Student: The target is a bacterial RidA family protein: MRIISTDKAPSAVGHYSQAIVSQGLVFVAGQLAIDPASGALVGDTIEEQVAQVMANLSAILQAAGSSLGQVVKATMFLADMSLFSRANAAYAAALGEHRPARSAVPVSSLPRGGMVEIEVIAEVTPHV

The starting nanobody is: QVQLQESGGGLVQPGGSLRLSCAASGFTDNALLMSWVRQAPGEGREWVSTIVPNTGETYYADSVEGRFTIARDNVKNTLYLLMDSLKSDDTAVYYCARLLISDEGTLLRYWGQGTQVTVSS

Co-folded model of the target and the binder:
Amino acid sequence: MRIISTDKAPSAVGHYSQAIVSQGLVFVAGQLAIDPASGALVGDTIEEQVAQVMANLSAILQAAGSSLGQVVKATMFLADMSLFSRANAAYAAALGEHRPARSAVPVSSLPRGGMVEIEVIAEVTPHV
Amino acid sequence: QVQLQESGGGLVQPGGSLRLSCAASGFTDNALLMSWVRQAPGEGREWVSTIVPNTGETYYADSVEGRFTIARDNVKNTLYLLMDSLKSDDTAVYYCARLLISDEGTLLRYWGQGTQVTVSS
């Protein structure tokens, strides 16, 4: 088991890690639209928040020896299901042609008043 | 040296139309999202519309849906906002924006300087 930490994504400010590598997979903690430099929630629209979330996920995955293109499962938590089609468009833009397994569900609230939170599981690039 | 430059604003009567343009220079074709955002006097910035470049999908704020159209011309590297049926509530400075994710996973935001739209009788 390997603990992942990078300053290019929001710091883990509680009893959790940004990500854990185990059994050739990386498990990434749910990401909010927090700017890693300021620590503030950013983005006035769902599209902007998803973009920041995907950037945070990408940074953590890179620190783990992975990438967005290696995601096998994504789970999207939405403050309201009416946000889904717009959230999905920004999420898909960040993944390009890659199509991981995915769930999207509404929740009653998200931390910091966020509109979206996304967690992922990805493959780690093996050494040759 | 990337640049975004808006144009096409002006004074218009209620029910009128305008076309805003946003010329982009120095960008590679890697934008995640392209958007229009507006700011009325004494208010925060309000999102207006977004286009997702790689799919062509478009999205609008409820306040402008059915009246505004976002479009782009990849050859001219220009983003447009076609505004019809303008109301006094549409009075604002309109900004175009581009969002990108860097190779390091950082969100990069680029804004233009804005163009004034004034709707008054």
């Amino acid at each position: 088991m390997r603990i992942i930490s990078t300053d290019k994504a929001p710091s883990a400010v509680g009893h959790y890690s940004q990500a854990i590598v185990s059994q050739g997979l990386v498990f990434v903690a749910g990401q909010l639209a927090i700017d890693p430099a300021s620590g503030a929630l950013v983005g006035d629209t769902i599209e902007e928040q998803v973009a920041q979330v995907m950037a945070n996920l990408s940074a953590i995955l890179q620190a783990a020896g992975s990438s967005l293109g290696q995601v096998v499962k994504a789970t999207m938590f939405l403050a309201d299901m009416s946000l889904f089609s717009r959230a999905n468009a920004a999420y898909a833009a960040a993944l390009g042609e890659h199509r991981p397994a995915r769930s999207a569900v509404p929740v009653s609230s998200l931390p910091r008043g966020g509109m979206v939170e996304i967690e992922v599981i990805a493959e780690v690039t093996p050494h040759v | 040296q990337v640049q975004l430059q808006e144009s096409g604003g002006g004074l218009v009567q209620p029910g009128g139309s305008l076309r805003l343009s946003c010329a982009a220079s120095g960008f590679t074709d890697n934008a995640l999202l392209m958007s229009w955002v507006r700011q009325a006097p004494g208010e925060g910035r309000e999102w207006v519309s977004t286009i997702v470049p790689n799919t062509g999908e478009t999205y609008y704020a409820d306040s402008v849906e059915g009246r505004f159209t976002i479009a782009r011309d990849n050859v001219k590297n220009t983003l447009y906002l076609l505004m019809d049926s303008l109301k006094s509530d549409d009075t604002a400075v309109y900004y175009c924006a581009r969002l990108l994710i860097s190779d390091e996973g950082t969100l990069l935001r680029y804004w233009g300087q804005g163009t004034q739209v004034t709707v008054s009788s």

All structures and effects on binding here are computed, not measured, and may be mistaken.

The first round makes the binder mutations L32->I, L100->A and R109->S, numbered sequentially along the chain. In CDR1, L32 rests against target A51, A93 and A94. In CDR3, L100 has no steady contact and R109 grazes target G43 and E48. Which way, if any, is binding predicted to move?

Tutor: Upward, so this becomes the parent for further mutations. The pose shifts, I32 keeps only target A51, and S109 hydrogen-bonds to target E48. That bond may contribute, but the three mutations cannot be separated.

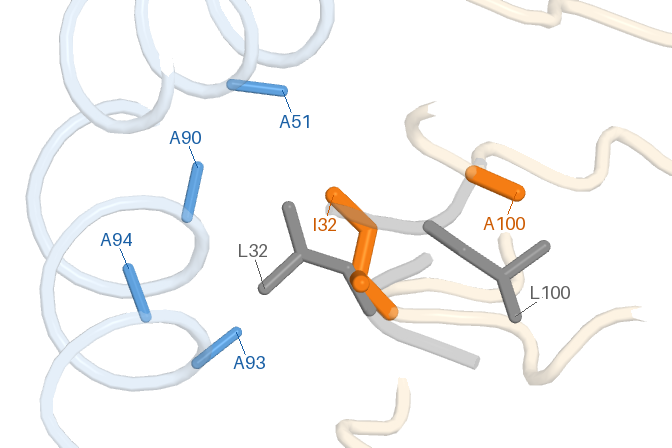
L32->I and L100->A near target A51, A90, A93 and A94, with old side chains gray, new ones orange and target residues blue. The close-ups each come from a single predicted structure, whose polar contacts are dashed; only those that persist from model to model count as bonds in the text.

Student: Binder N54 in CDR2 hydrogen-bonds to the target's A93 backbone. In CDR3, I101 touches target A51 and A55, and G105 makes a backbone hydrogen bond to target Q52. Do N54->F, I101->F and G105->S help or hurt predicted binding?

Tutor: They hurt. F101 keeps the same partners, but F54 trades its bond for contact with target G96, and S105 disengages. Binder L107 also loses its backbone bond to Q52. The lost hydrogen bonds may together explain the decline.

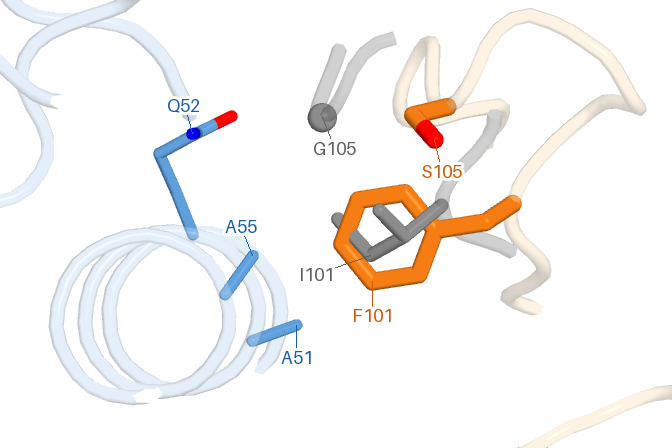
I101->F and G105->S with target A51, Q52 and A55.

Student: T55 in CDR2 leans on target G96. Would swapping the parent for the T55->S variant improve predicted binding?

Tutor: No, it's a lateral change, and the parent stays. S55 has no steady contact and binder N54 loses its bond, while framework W111 gains target T45. The threonine methyl seems dispensable.

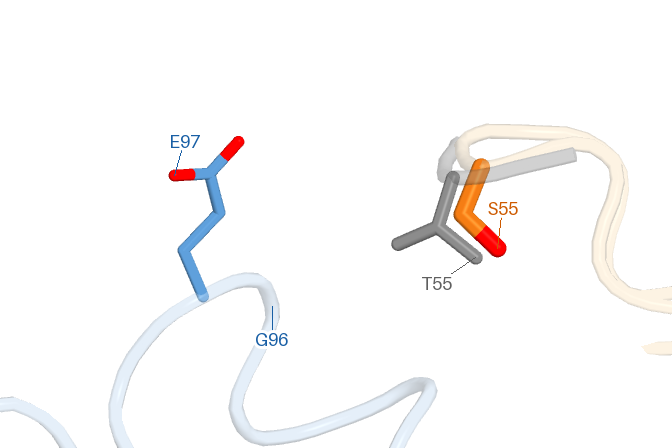
T55->S with target G96 and E97.

Student: Next come A31->P, I32->L and S109->R. A31 in CDR1 has no stable partner, I32 touches target A51, and S109 bonds to target E48. In what direction would modelled binding move?

Tutor: Downward. L32 regains target A93 and A94, but P31 adds no contact and R109 only brushes target V42 and G43. The E48 bond disappears, as do those from binder N54 and L107. These losses plausibly outweigh the extra packing, though proline may also constrain the loop.

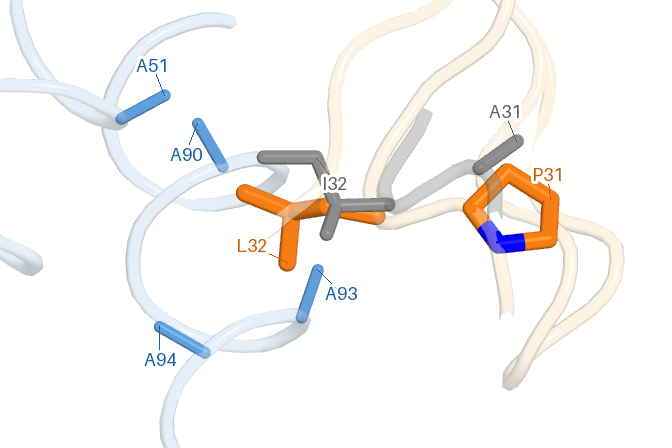
I32->L and A31->P near target A51, A90, A93 and A94.

Student: Again I32 meets target A51, while N54 and S109 bond to target A93 and E48, respectively. Are I32->A, N54->K and S109->R expected to help or hurt?

Tutor: They hurt badly, and no reliable binding pose emerges. Replacing two small hydrogen-bonding residues with long charged ones could be responsible, but no single mutation can be blamed.

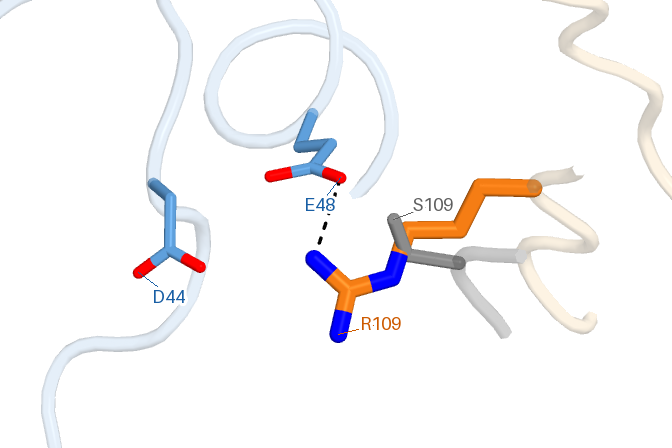
S109->R with target D44 and E48.

Student: Y59 in CDR2 lies against target A89. Would Y59->T be a predicted improvement on the parent?

Tutor: No, a setback. T59 hardly reaches A89 and binder N54 loses its bond, although binder T106 gains one to target D35. Threonine is probably too short to replace the ring.

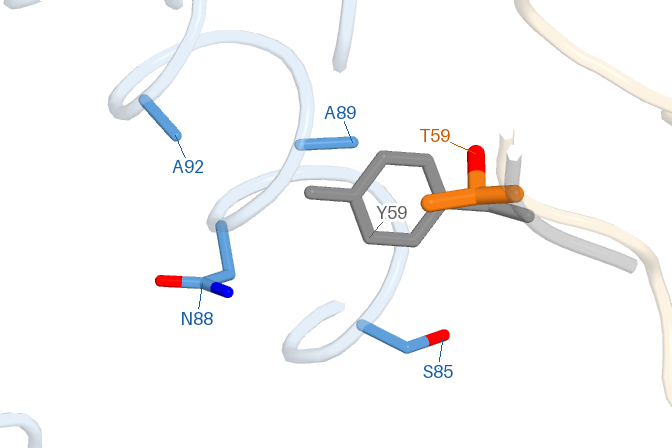
Y59->T with target S85, N88, A89 and A92.

Student: I32->M, T55->D and S109->F change the residues contacting target A51, G96 and E48, respectively. Where does computed binding go?

Tutor: Sharply downward. The pose shifts, M32 moves to target A93, and D55 has no steady partner. F109 lies against target E47 and E48 without serine's hydrogen bond. A bulky nonpolar ring may suit those acids poorly, though the other mutations could matter as much.

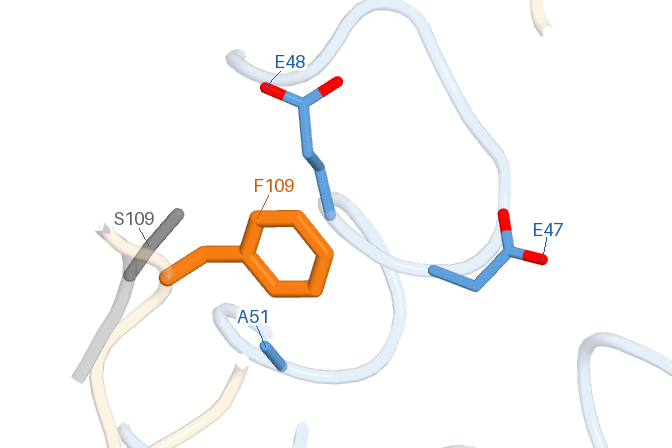
S109->F with target E47, E48 and A51, the old binder overlaid on the new pose.

Student: T106 in CDR3 only skims target D35 and Q52. Does T106->V help or hurt in the prediction?

Tutor: Neither, so the parent keeps threonine. V106 settles against D35. The two side chains are similar in shape, which suggests the hydroxyl contributes little here.

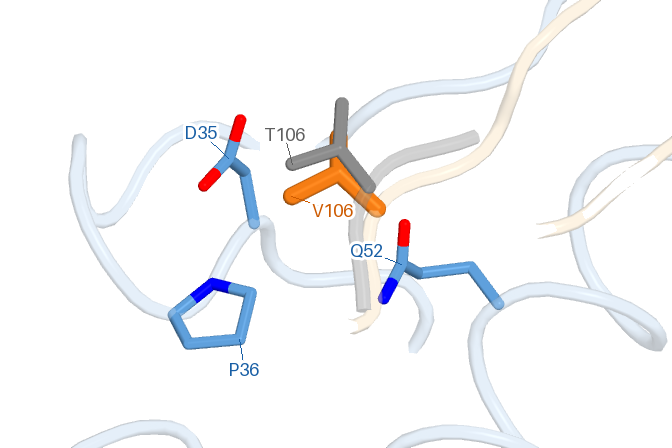
T106->V with target D35, P36 and Q52.

Student: Binder G105 has that backbone bond to target Q52. Which way would G105->T move predicted binding?

Tutor: Downward. T105 keeps the bond, but binder L107 loses its own to Q52, and binder I32 and I101 lose target A51 and A55, respectively. The earlier variant containing S105 also lost the L107 bond, so glycine may permit a loop shape that larger residues disturb.

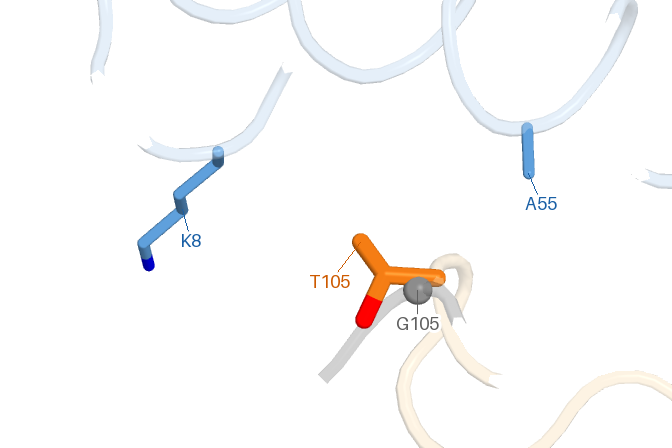
G105->T with target K8 and A55.

Student: L99 in CDR3 presses against target E47 and E48. Would replacing the parent with the L99->G variant improve expected binding?

Tutor: No, a large setback, and the binder can no longer be placed with confidence. Leucine probably covers the nonpolar stems of those glutamates. Glycine removes that packing and may loosen the loop.

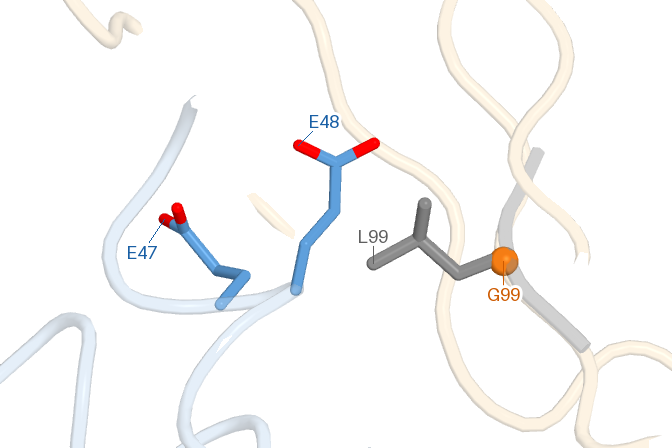
L99->G with target E47 and E48.

Student: L33 in CDR1 nestles against target E47, A89 and A90, while T55 touches target G96 and Y59 target A89. Do L33->D, T55->K and Y59->H help or hurt modelled binding?

Tutor: They hurt greatly, leaving no dependable pose. Aspartate beside E47 and two alanines could bring repulsion and poor packing, but this round doesn't isolate it.

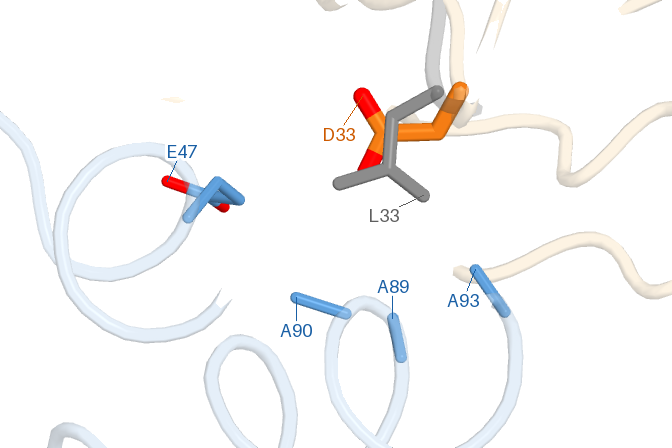
L33->D with target E47, A89, A90 and A93, the variant overlaid on the earlier pose.

Student: L107 in CDR3 contacts target E48 and makes a backbone bond to target Q52. In what direction, if any, would L107->F move predicted binding?

Tutor: Upward, and this variant becomes the parent. F107 keeps both interactions and also reaches target V42 and G43. Target A51 gains contact with binder L99 and loses binder I32. The larger ring likely covers a stretch of target loop that leucine cannot reach.

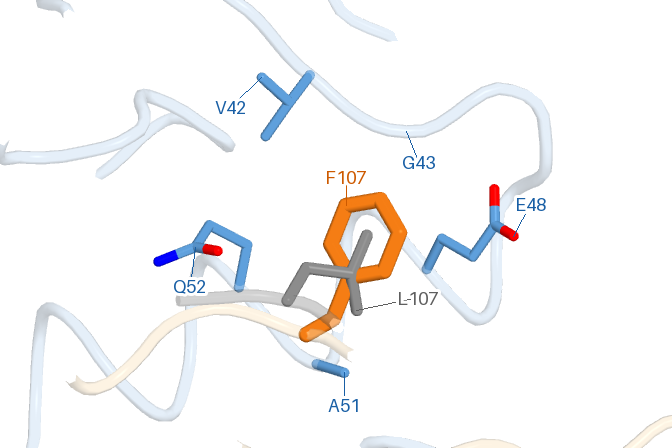
L107->F with target V42, G43, E48, A51 and Q52.

Student: In this parent, L33 still sits on target E47, A89 and A90. Would switching to L33->V improve computed binding?

Tutor: No, a major setback. V33 keeps only E47, the pose shifts, and binder V52, N54 and T55 lose their contacts with target A93 and G96. Valine is hydrophobic too, but apparently lacks the reach to seat this side of the binder.

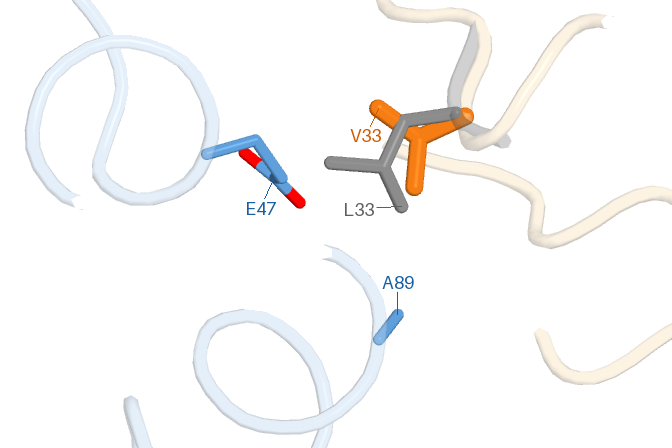
L33->V with target E47 and A89, the old binder overlaid on the new pose.

Student: Binder L99 now touches target E47, E48 and A51. Is L99->K predicted to help or hurt?

Tutor: It hurts severely, with no trustworthy pose. Lysine looks attractive beside two glutamates, but burying its charge is costly unless it pairs well. Together with the glycine result, this suggests the site needs nonpolar bulk.

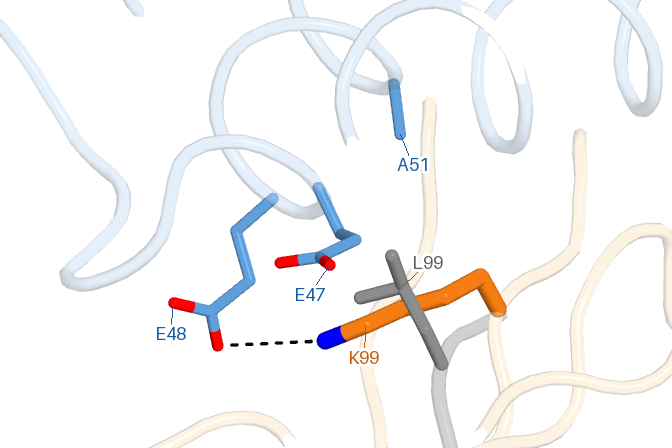
L99->K with target E47, E48 and A51.

Student: Binder N54 bonds to the target's A93 backbone. Which way would N54->D send expected binding?

Tutor: Steeply downward, and no convincing pose remains. Asparagine can donate a hydrogen bond to a backbone carbonyl, whereas aspartate cannot. Yet T55->S loses that bond at no evident cost, so the added negative charge may be the larger problem.

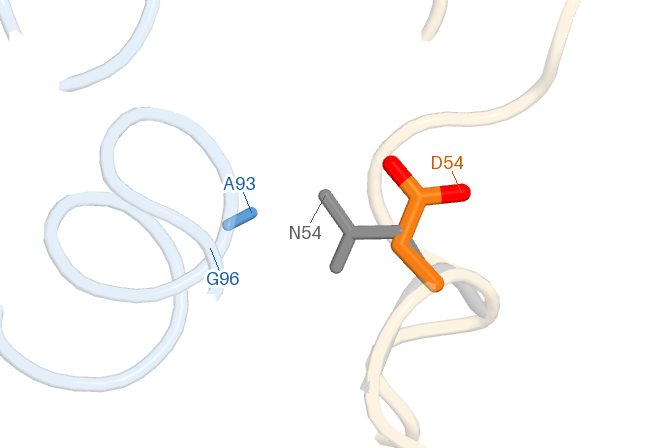
N54->D with target A93 and G96, the variant overlaid on the earlier pose.

Student: Which design comes out best overall?

Tutor: The one carrying L32->I, L100->A, R109->S and L107->F: QVQLQESGGGLVQPGGSLRLSCAASGFTDNAILMSWVRQAPGEGREWVSTIVPNTGETYYADSVEGRFTIARDNVKNTLYLLMDSLKSDDTAVYYCARLAISDEGTFLSYWGQGTQVTVSS

Its predicted binding is far better than the starting nanobody's, with moderate confidence in the modelled interface.

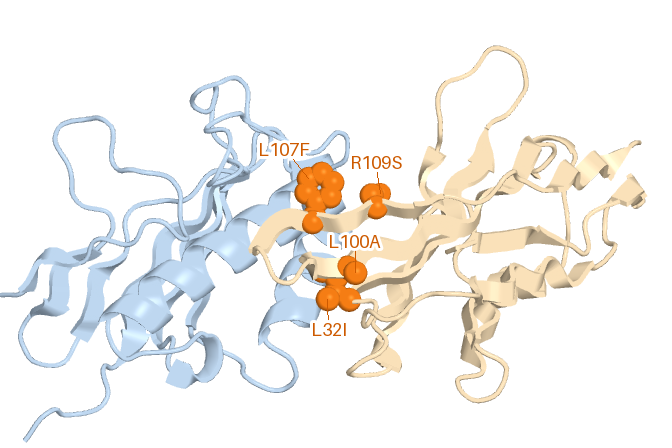
The final complex, with the target pale blue, the binder pale orange and side chains that differ from the start as orange spheres.

Student: What does this target want from a binder?

Tutor: The predictions favor well-fitted nonpolar side chains, even around acidic residues. That means leucine at binder position 33 against target E47, A89 and A90, leucine at 99 against target E47, E48 and A51, and phenylalanine at 107 reaching target V42 and G43. They also favor tyrosine at 59 over target A89, neutral asparagine at 54 by the target's A93 backbone, and glycine at 105, where CDR3 bonds to target Q52.

Serine at 109, bonded to target E48, looks useful, though it never changes alone. Binder W47, V52 and I101 add packing, and binder E57 forms a salt bridge with target R99, but their individual worth is untested. Positions 55 and 106 tolerate the conservative mutations tried. The predictions argue against shrinking 33, 59 or 99, placing lysine at 99 or aspartate at 54, and enlarging 105.